The target is a bacterial DUF1330 domain-containing protein.

Target sequence: MPKVLFSMTYVIDPEHLDEYREVVRRLKGIYAEEGIEYHVFEGKNHEFTELTIYPSKEEFDSSEDRLLERNDYSDYIERINRMARDVRYQTLHEIEL

Starting minibinder sequence: NEEDLSEEEKAEVIEEFNKLKYLIIELLHKRGDASDKKVEKILKKYLSPDLLKINPEELKKESKKILKEVIKEIEEEANQ

Predicted structure:
């Protein structure tokens, strides 16, 4: 079954980096509780990409349904959006090779 | 006619409104149509200014209902 990858890419100004690192640490905990593969990568000039990876579209949809019920998840999403600039989203589907 | 909200409650209502907005945007990018036109339409339909007039606990409950309705609309459009 084709995997699904969801990503958010954005820039975090230096004054927010300490709070940002704590927020993504907490998100990692939430994703771990829900069984969701999660990675955060830093590029140049404090550009970050968050990745979540799901084994199927069905798991992608059901995992999101569970996340949306969590108040701690919505709190951290709002905090990232307050700190972030130039937010871009991607949803990618694995191709068959 | 709106409820008498404390300054703290007014700030909390704005925060809850913004949480709902960002979750809807994320939801559309994940599972729906995230074109600017569609995002604007969905936000206008579901993020009524009247939501800023209810207390924070009621807004939290209403937000969960709204998210389920957005998911339902996305799924219905996918089945057309």
């Amino acid at each position: 079954m084709p995997k699904v990858l969801f990503s958010m890419t954005y820039v975090i100004d230096p004054e927010h980096l300490d709070e940002y690192r704590e927020v993504v640490r907490r998100l990692k905990g939430i994703y771990a509780e829900e069984g969701i593969e999660y990675h955060v990568f830093e590029g140049k000039n404090h550009e970050f990409t968050e990745l979540t990876i799901y084994p199927s579209k069905e798991e992608f949809d059901s995992s999101e349904d569970r996340l949306l019920e969590r108040n701690d998840y919505s709190d951290y999403i709002e905090r990232i959006n307050r700190m972030a600039r130039d937010v871009r989203y991607q949803t990618l589907h694995e191709i068959e090779l | 006619n709106e409820e008498d909200l404390s300054e703290e409650e007014k700030a909390e209502v704005i925060e809850e409104f913004n949480k709902l907005k960002y979750l809807i945007i994320e939801l559309l990018h994940k599972r729906g149509d995230a074109s600017d036109k569609k995002v604007e339409k969905i936000l206008k339909k579901y993020l009524s200014p009247d939501l800023l007039k209810i207390n924070p606990e009621e807004l939290k409950k209403e937000s969960k209902k709204i998210l389920k309705e957005v998911i339902k609309e996305i799924e219905e459009e996918a089945n057309q």

All structures and mutation effects described here are inferred from computer predictions, not measured.

Problem: Is L23A+K30R a predicted binding upgrade over the starting design, our first baseline?

Solution: No, it is a large predicted downgrade. In the binder's first helix, Leu23 rests against target Leu68, Tyr73 and Ser74, while Lys30 lies against target Phe6, Phe60 and Glu64. The variant cannot be placed reliably on the target. Alanine removes hydrophobic bulk and arginine broadens the charged tip, so either could spoil the fit.

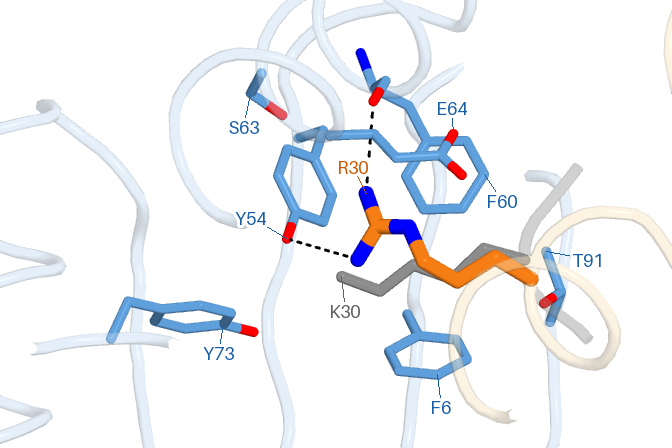
K30R near target Phe6, Phe60 and Glu64, with the old side chain gray, the new one orange and target residues blue. Only one of the repeated predictions is pictured each time, with dashes for its possible hydrogen bonds; the text follows the consensus of the predictions, so the two can differ.

Problem: Is predicted binding preserved, improved or reduced following L23I+R31I?

Solution: Sharply reduced, with no dependable bound model. Binder Arg31, also in helix 1, forms salt bridges with target Asp61, Glu64 and Asp65 in the baseline. Isoleucine cannot pair with that acidic patch, and its branching near the backbone may also fit poorly at binder position 23.

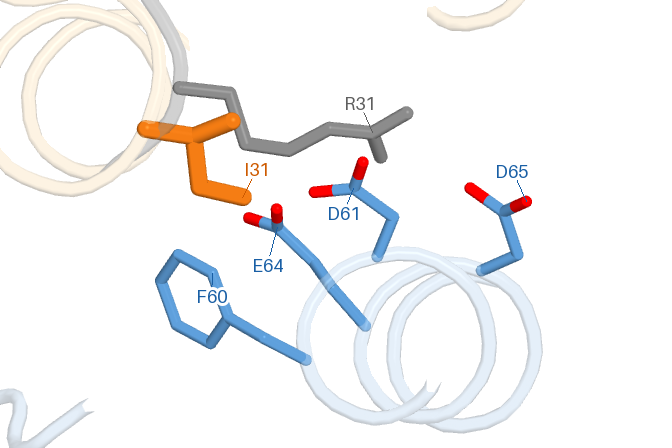
R31I laid onto the baseline pose, beside target Asp61, Glu64 and Asp65.

Problem: We would like to know whether K19Y+E26Q should be considered a downgrade from the baseline.

Solution: Yes, a large predicted downgrade. Along binder helix 1, Lys19 pairs with target Asp75, and Glu26 hydrogen-bonds to target Tyr73. The variant's placement is uncertain. Glutamine can still hydrogen-bond, so losing the lysine's charge seems the likelier cause.

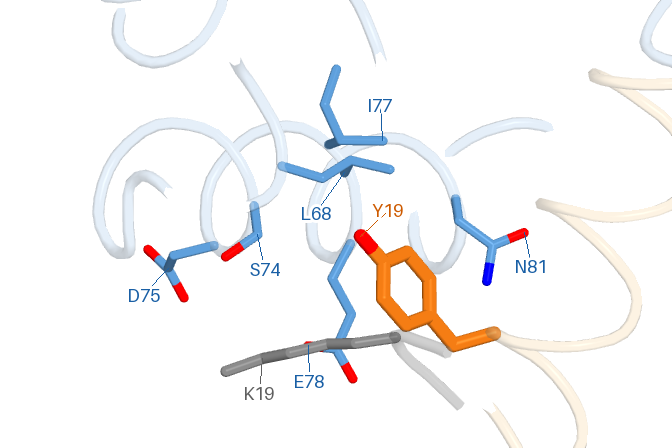
K19Y near target Ser74, Asp75 and Glu78.

Problem: Good or bad for predicted binding: E15Q+R31Q?

Solution: Very bad, and no convincing complex emerges. Neutralizing Glu15 in binder helix 1 should ease repulsion from target Glu78, but neutralizing binder Arg31 forfeits its salt bridges. Polarity without charge may be insufficient at that acidic patch.

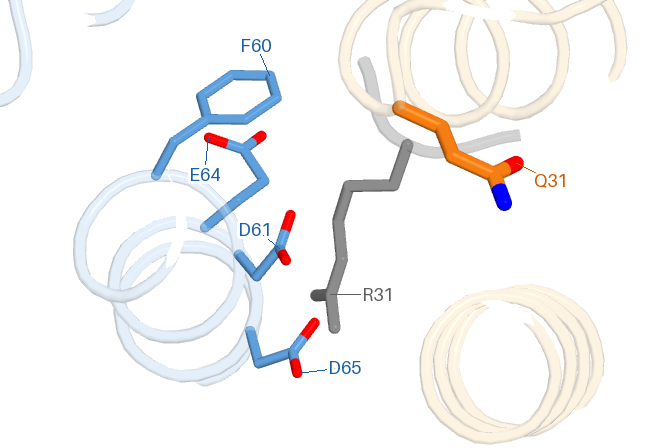
R31Q near target Phe60, Asp61, Glu64 and Asp65.

Problem: Is I25A+E26V an expected binding upgrade over the baseline?

Solution: No, it is a downgrade. Binder Ile25 leans on target Tyr89, whereas the shorter alanine makes no lasting contact. Binder Val26 reaches that ring instead but cannot keep glutamate's hydrogen bond to target Tyr73, which also loses contact with binder Leu23. New hydrogen bonds from binder Lys30 apparently fail to compensate.

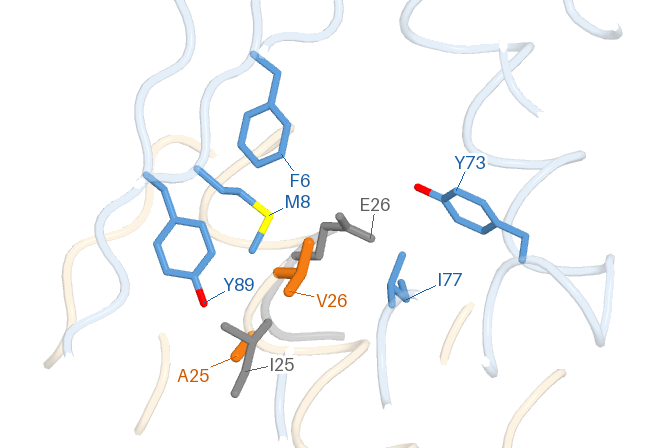
I25A+E26V near target Phe6, Tyr73 and Tyr89.

Problem: Does E15I+H29M+I71Y preserve, improve or reduce modelled binding?

Solution: It reduces it. In binder helix 1, His29 touches target Tyr89 and has a backbone hydrogen bond with target Thr91. Methionine instead nestles against target Phe6, Met8 and Tyr89. Binder Ile15 finds no steady partner, and Tyr71 in helix 4 only grazes target Asp61. Binder Lys19 also loses its salt bridge, so polar losses may outweigh the new hydrophobic contacts.

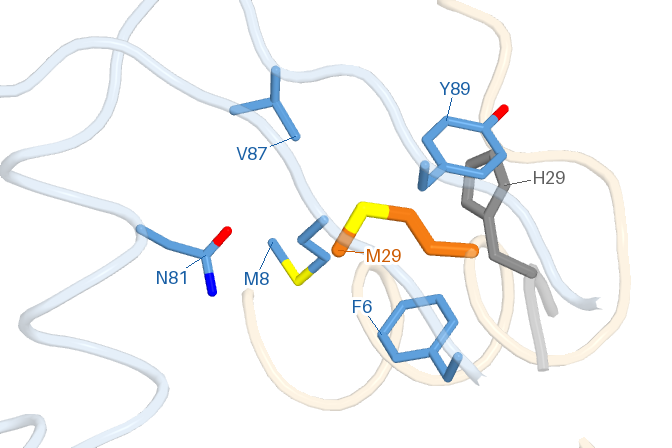
H29M near target Phe6, Met8 and Tyr89.

Problem: Should L27N+H29M+K30V be considered a downgrade from the baseline?

Solution: Yes, a severe predicted downgrade, leaving the binding arrangement unresolved. Binder Leu27 only brushes target Glu64, but its helix 1 neighbours His29 and Lys30 lie against the target's aromatic rings. Valine lacks lysine's reach and charge, a plausible cause that cannot be separated from the other mutations.

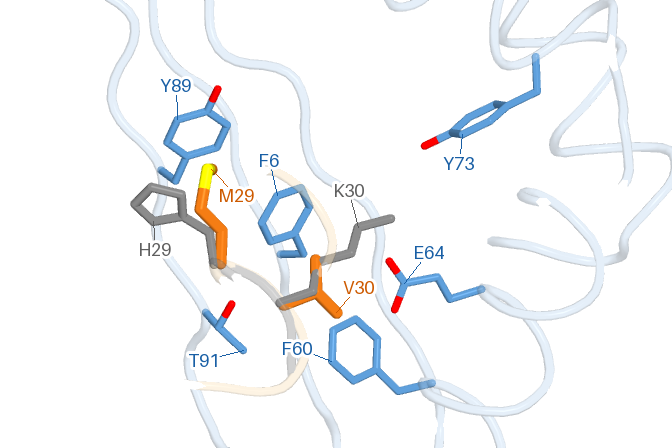
H29M+K30V laid onto the baseline pose, beside target Phe6, Phe60 and Tyr89.

Problem: Good or bad for computed binding: E15Q+L27F?

Solution: Neither, so the baseline stays. Binder Gln15 skims target Glu78 without the former repulsion, and the larger Phe27 meets target Glu64 more fully. Binder Ile25 loses contact with target Tyr89, perhaps offsetting this. The tolerance of E15Q here points toward R31Q as the trouble in their earlier pairing.

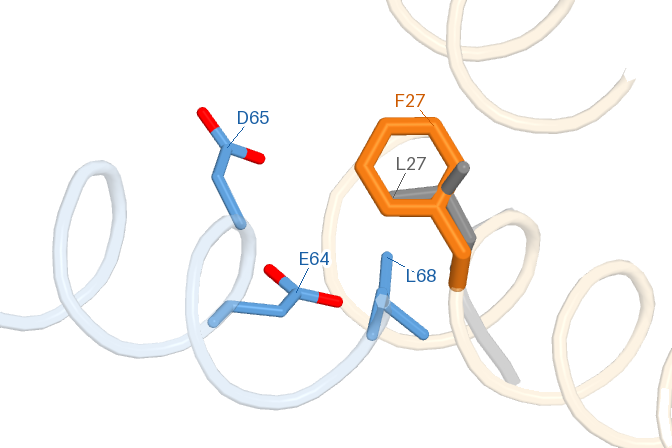
L27F near target Glu64, Asp65 and Leu68.

Problem: Is H29L+R31N an upgrade over the baseline for predicted binding?

Solution: No, it is a steep downgrade, with no trustworthy placement. Leucine might still cover target Tyr89 as binder His29 does, but asparagine is short and neutral and cannot reproduce the salt bridges of binder Arg31.

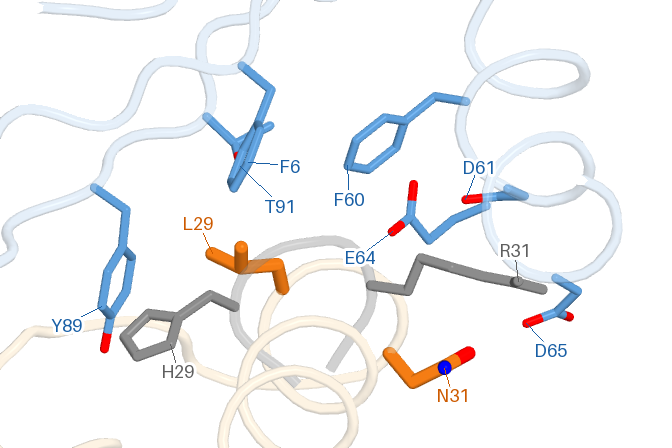
H29L+R31N near target Asp61, Glu64, Asp65 and Tyr89.

Problem: Is predicted binding preserved, improved or reduced following E15Y+L27V?

Solution: Improved, and this variant becomes the baseline. Where binder Glu15 puts a negative charge beside target Glu78, tyrosine lies against that residue and hydrogen-bonds to target Asp75. Binder Val27 trades leucine's faint touch on target Glu64 for hydrophobic contact with target Leu68, which binder Leu23 gives up. Turning repulsion into contact probably helps, though both mutations may contribute.

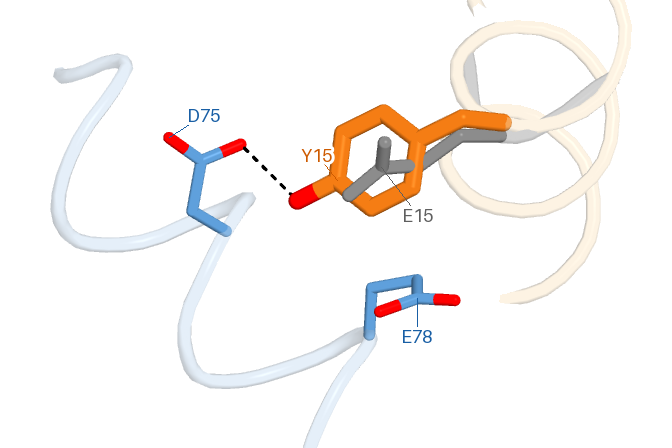
E15Y near target Asp75 and Glu78.

Problem: We would like to know whether Y15Q+Y22K+L23A counts as a downgrade from this baseline.

Solution: Yes, a large predicted downgrade. The binder loses the Tyr15 ring beside target Glu78, the Tyr22 ring against target Glu78 and Asn81, and Leu23's bulk against target Ser74 and Ile77. Removing so much packing from helix 1 may explain why no reliable complex appears.

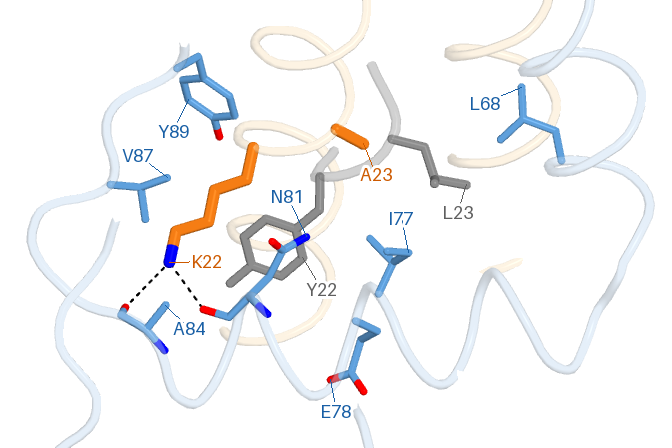
Y22K+L23A near target Ile77, Glu78 and Asn81.

Problem: Good or bad for expected binding: E26Q+N55G?

Solution: Neither good nor bad, and the pair is not kept. Binder Gln26 retains the hydrogen bond to target Tyr73 while shedding a negative charge near target Glu64, but binder Val27 slips off target Leu68. Position 55, in a binder loop, has no consistent target contact before or after.

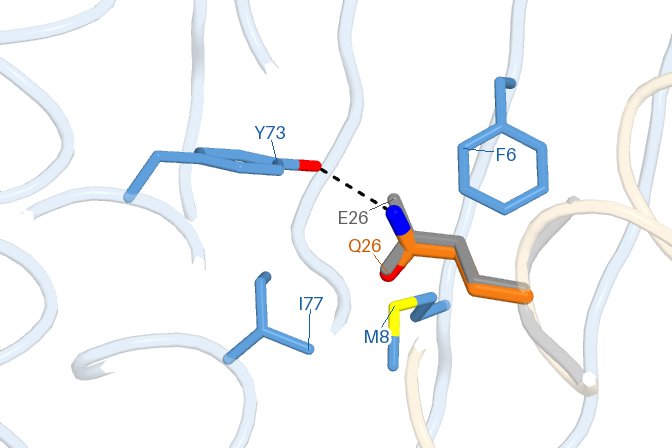
E26Q near target Phe6, Tyr73 and Ile77.

Problem: Is L23A+K30H a predicted binding upgrade over the baseline?

Solution: No, it is a major downgrade, and the binder's position becomes uncertain. Alanine probably cannot reach target Ile77 as binder Leu23 does. Histidine, shorter and mostly neutral, seems a poor substitute for binder Lys30 beside target Phe6, Phe60 and Glu64.

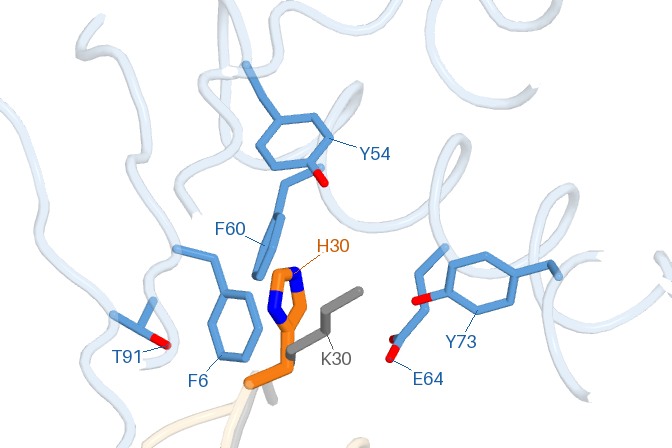
K30H laid onto the baseline pose, beside target Phe6, Phe60 and Glu64.

Problem: Does L23E+K30R preserve, improve or reduce computed binding?

Solution: It greatly reduces it, leaving no credible bound arrangement. Glutamate puts a charge where binder Leu23 meets hydrophobic target Ile77. Arginine keeps binder Lys30's charge but changes its shape. Because K30R again accompanies a Leu23 mutation, its own effect is unknown.

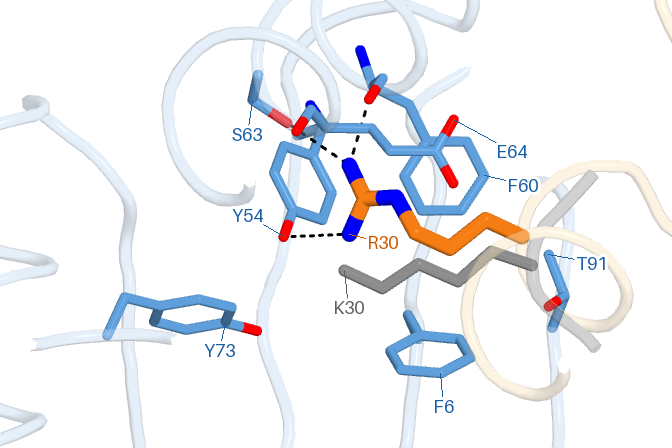
K30R near target Phe6, Tyr54, Phe60 and Glu64.

Problem: Should K30M+K68H be considered a downgrade from the baseline?

Solution: Yes, a large predicted downgrade, without a well-defined complex. Methionine resembles the hydrocarbon stem of binder Lys30 but offers target Glu64 no positive charge. Binder Lys68, in helix 4, only grazes target Glu69, so position 30 is the stronger suspect.

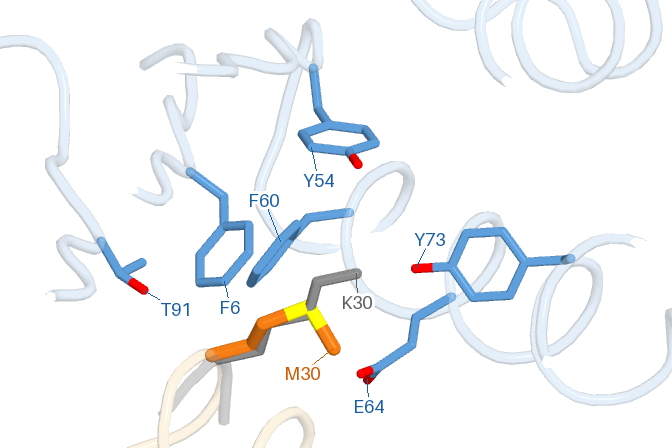
K30M laid onto the baseline pose, beside target Phe6, Phe60 and Glu64.

Problem: Good or bad for predicted binding: E26Q+L28A+K60Q?

Solution: Good, and all three mutations enter the baseline. Binder Gln26 keeps glutamate's bond to target Tyr73 and adds contact with target Phe6 and Tyr89. Binder position 28 stays out of steady contact, while Gln60 in helix 4 newly brushes target Asn71. Binder Lys30 gains hydrogen bonds with target Tyr54 and Thr91, as binder His29 loses its own. Since E26Q+N55G changes little, L28A or K60Q may contribute, though their direct contacts hardly explain how.

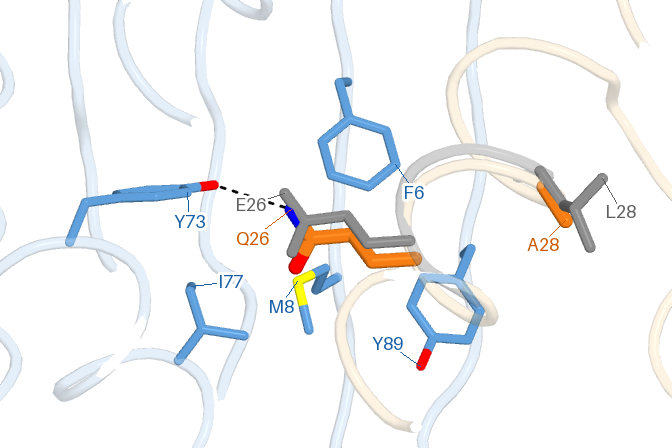
E26Q+L28A, with target Phe6, Tyr73 and Tyr89.

Problem: Is Y15K+H29Q an upgrade over this baseline for modelled binding?

Solution: No, it is a large downgrade. Despite its complementary charge, binder Lys15 scarcely reaches target Asp75, losing tyrosine's hydrogen bond there and its contact with target Glu78. Binder Gln29 still touches target Tyr89, as histidine does. Binder Lys19 and Leu23 also lose contacts, suggesting that the Tyr15 ring may help seat the helix.

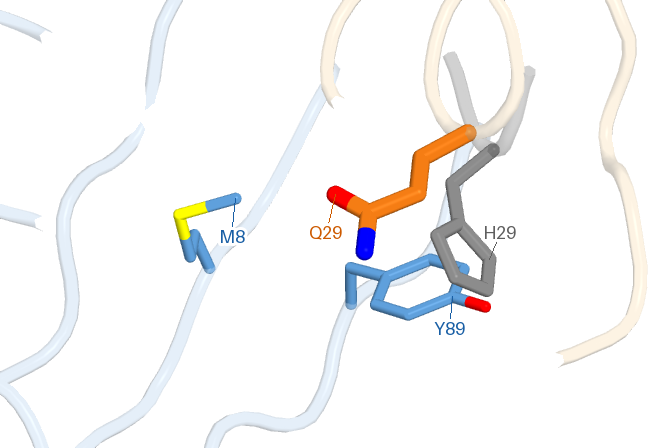
H29Q near target Met8 and Tyr89.

Problem: Is predicted binding preserved, improved or reduced following Y22T+I42L?

Solution: Improved, so both mutations carry forward. Binder Tyr22 simply rests on target Glu78 and Asn81, whereas threonine hydrogen-bonds to both. Position 42, in binder helix 2, has no steady target contact either way. Binder Gln60 and Lys64 gain hydrogen bonds to target Asn71, although binder Gln26 loses its bond to target Tyr73. A compact hydroxyl side chain may suit this polar spot, but I42L could also contribute.

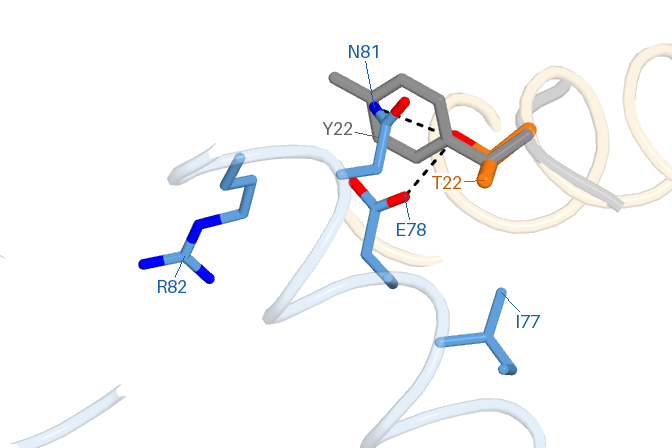
Y22T near target Glu78, Asn81 and Arg82.

Problem: We would like to know whether K19E+R31N+Q60M should be considered a downgrade from the baseline.

Solution: Yes, a severe predicted downgrade, with no reliable placement. K19E reverses the charge facing target Asp75, R31N removes the charge facing target Asp61, Glu64 and Asp65, and Q60M removes the amide beside target Asn71. Each could plausibly hurt.

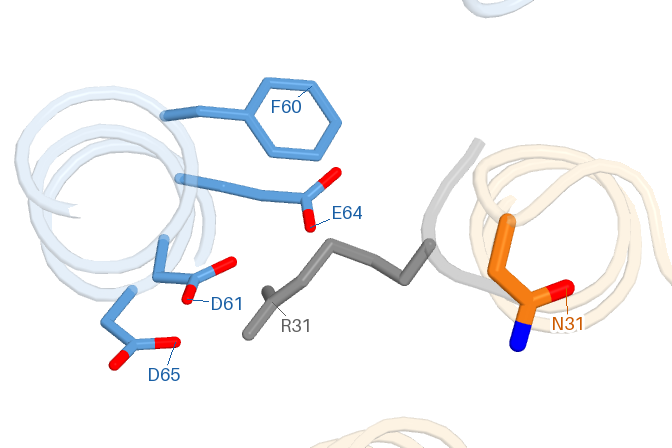
R31N laid onto the baseline pose, beside target Asp61, Glu64 and Asp65.

The best design carries E15Y+Y22T+E26Q+L27V+L28A+I42L+K60Q. It is predicted to bind far better than the start, with a confidently modelled interface.

Final sequence: NEEDLSEEEKAEVIYEFNKLKTLIIQVAHKRGDASDKKVEKLLKKYLSPDLLKINPEELQKESKKILKEVIKEIEEEANQ

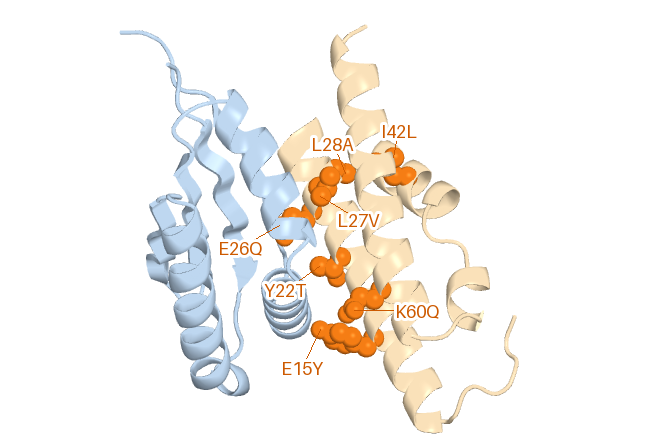
The final complex, with the target pale blue, the binder pale orange and side chains that differ from the start as orange spheres.

The predictions favor a binder whose first helix brings positive charge and close packing to this acidic target surface. Binder Lys19 pairs with target Asp75, and binder Arg31 with target Asp61, Glu64 and Asp65. Binder Lys30 supplies both a long stem for target Phe6, Tyr54 and Phe60 and a charge for target Glu64. Binder Leu23 offers hydrophobic bulk to target Ile77, and binder His29 covers target Tyr89.

Around these, the favored designs use neutral hydrogen-bonding side chains: binder Tyr15 for target Asp75 and Glu78, and binder Thr22 for target Glu78 and Asn81. Binder helix 4 adds polar support, with Gln60, Lys64 and Lys68 engaging the target around Glu69 and Asn71.

The predictions argue against replacing binder Lys19, Leu23, Lys30 or Arg31. Every variant that does so fares far worse, though none changes one of them alone. They also caution against trading a well-seated ring for charge, or hydrogen bonds for extra hydrophobic contact.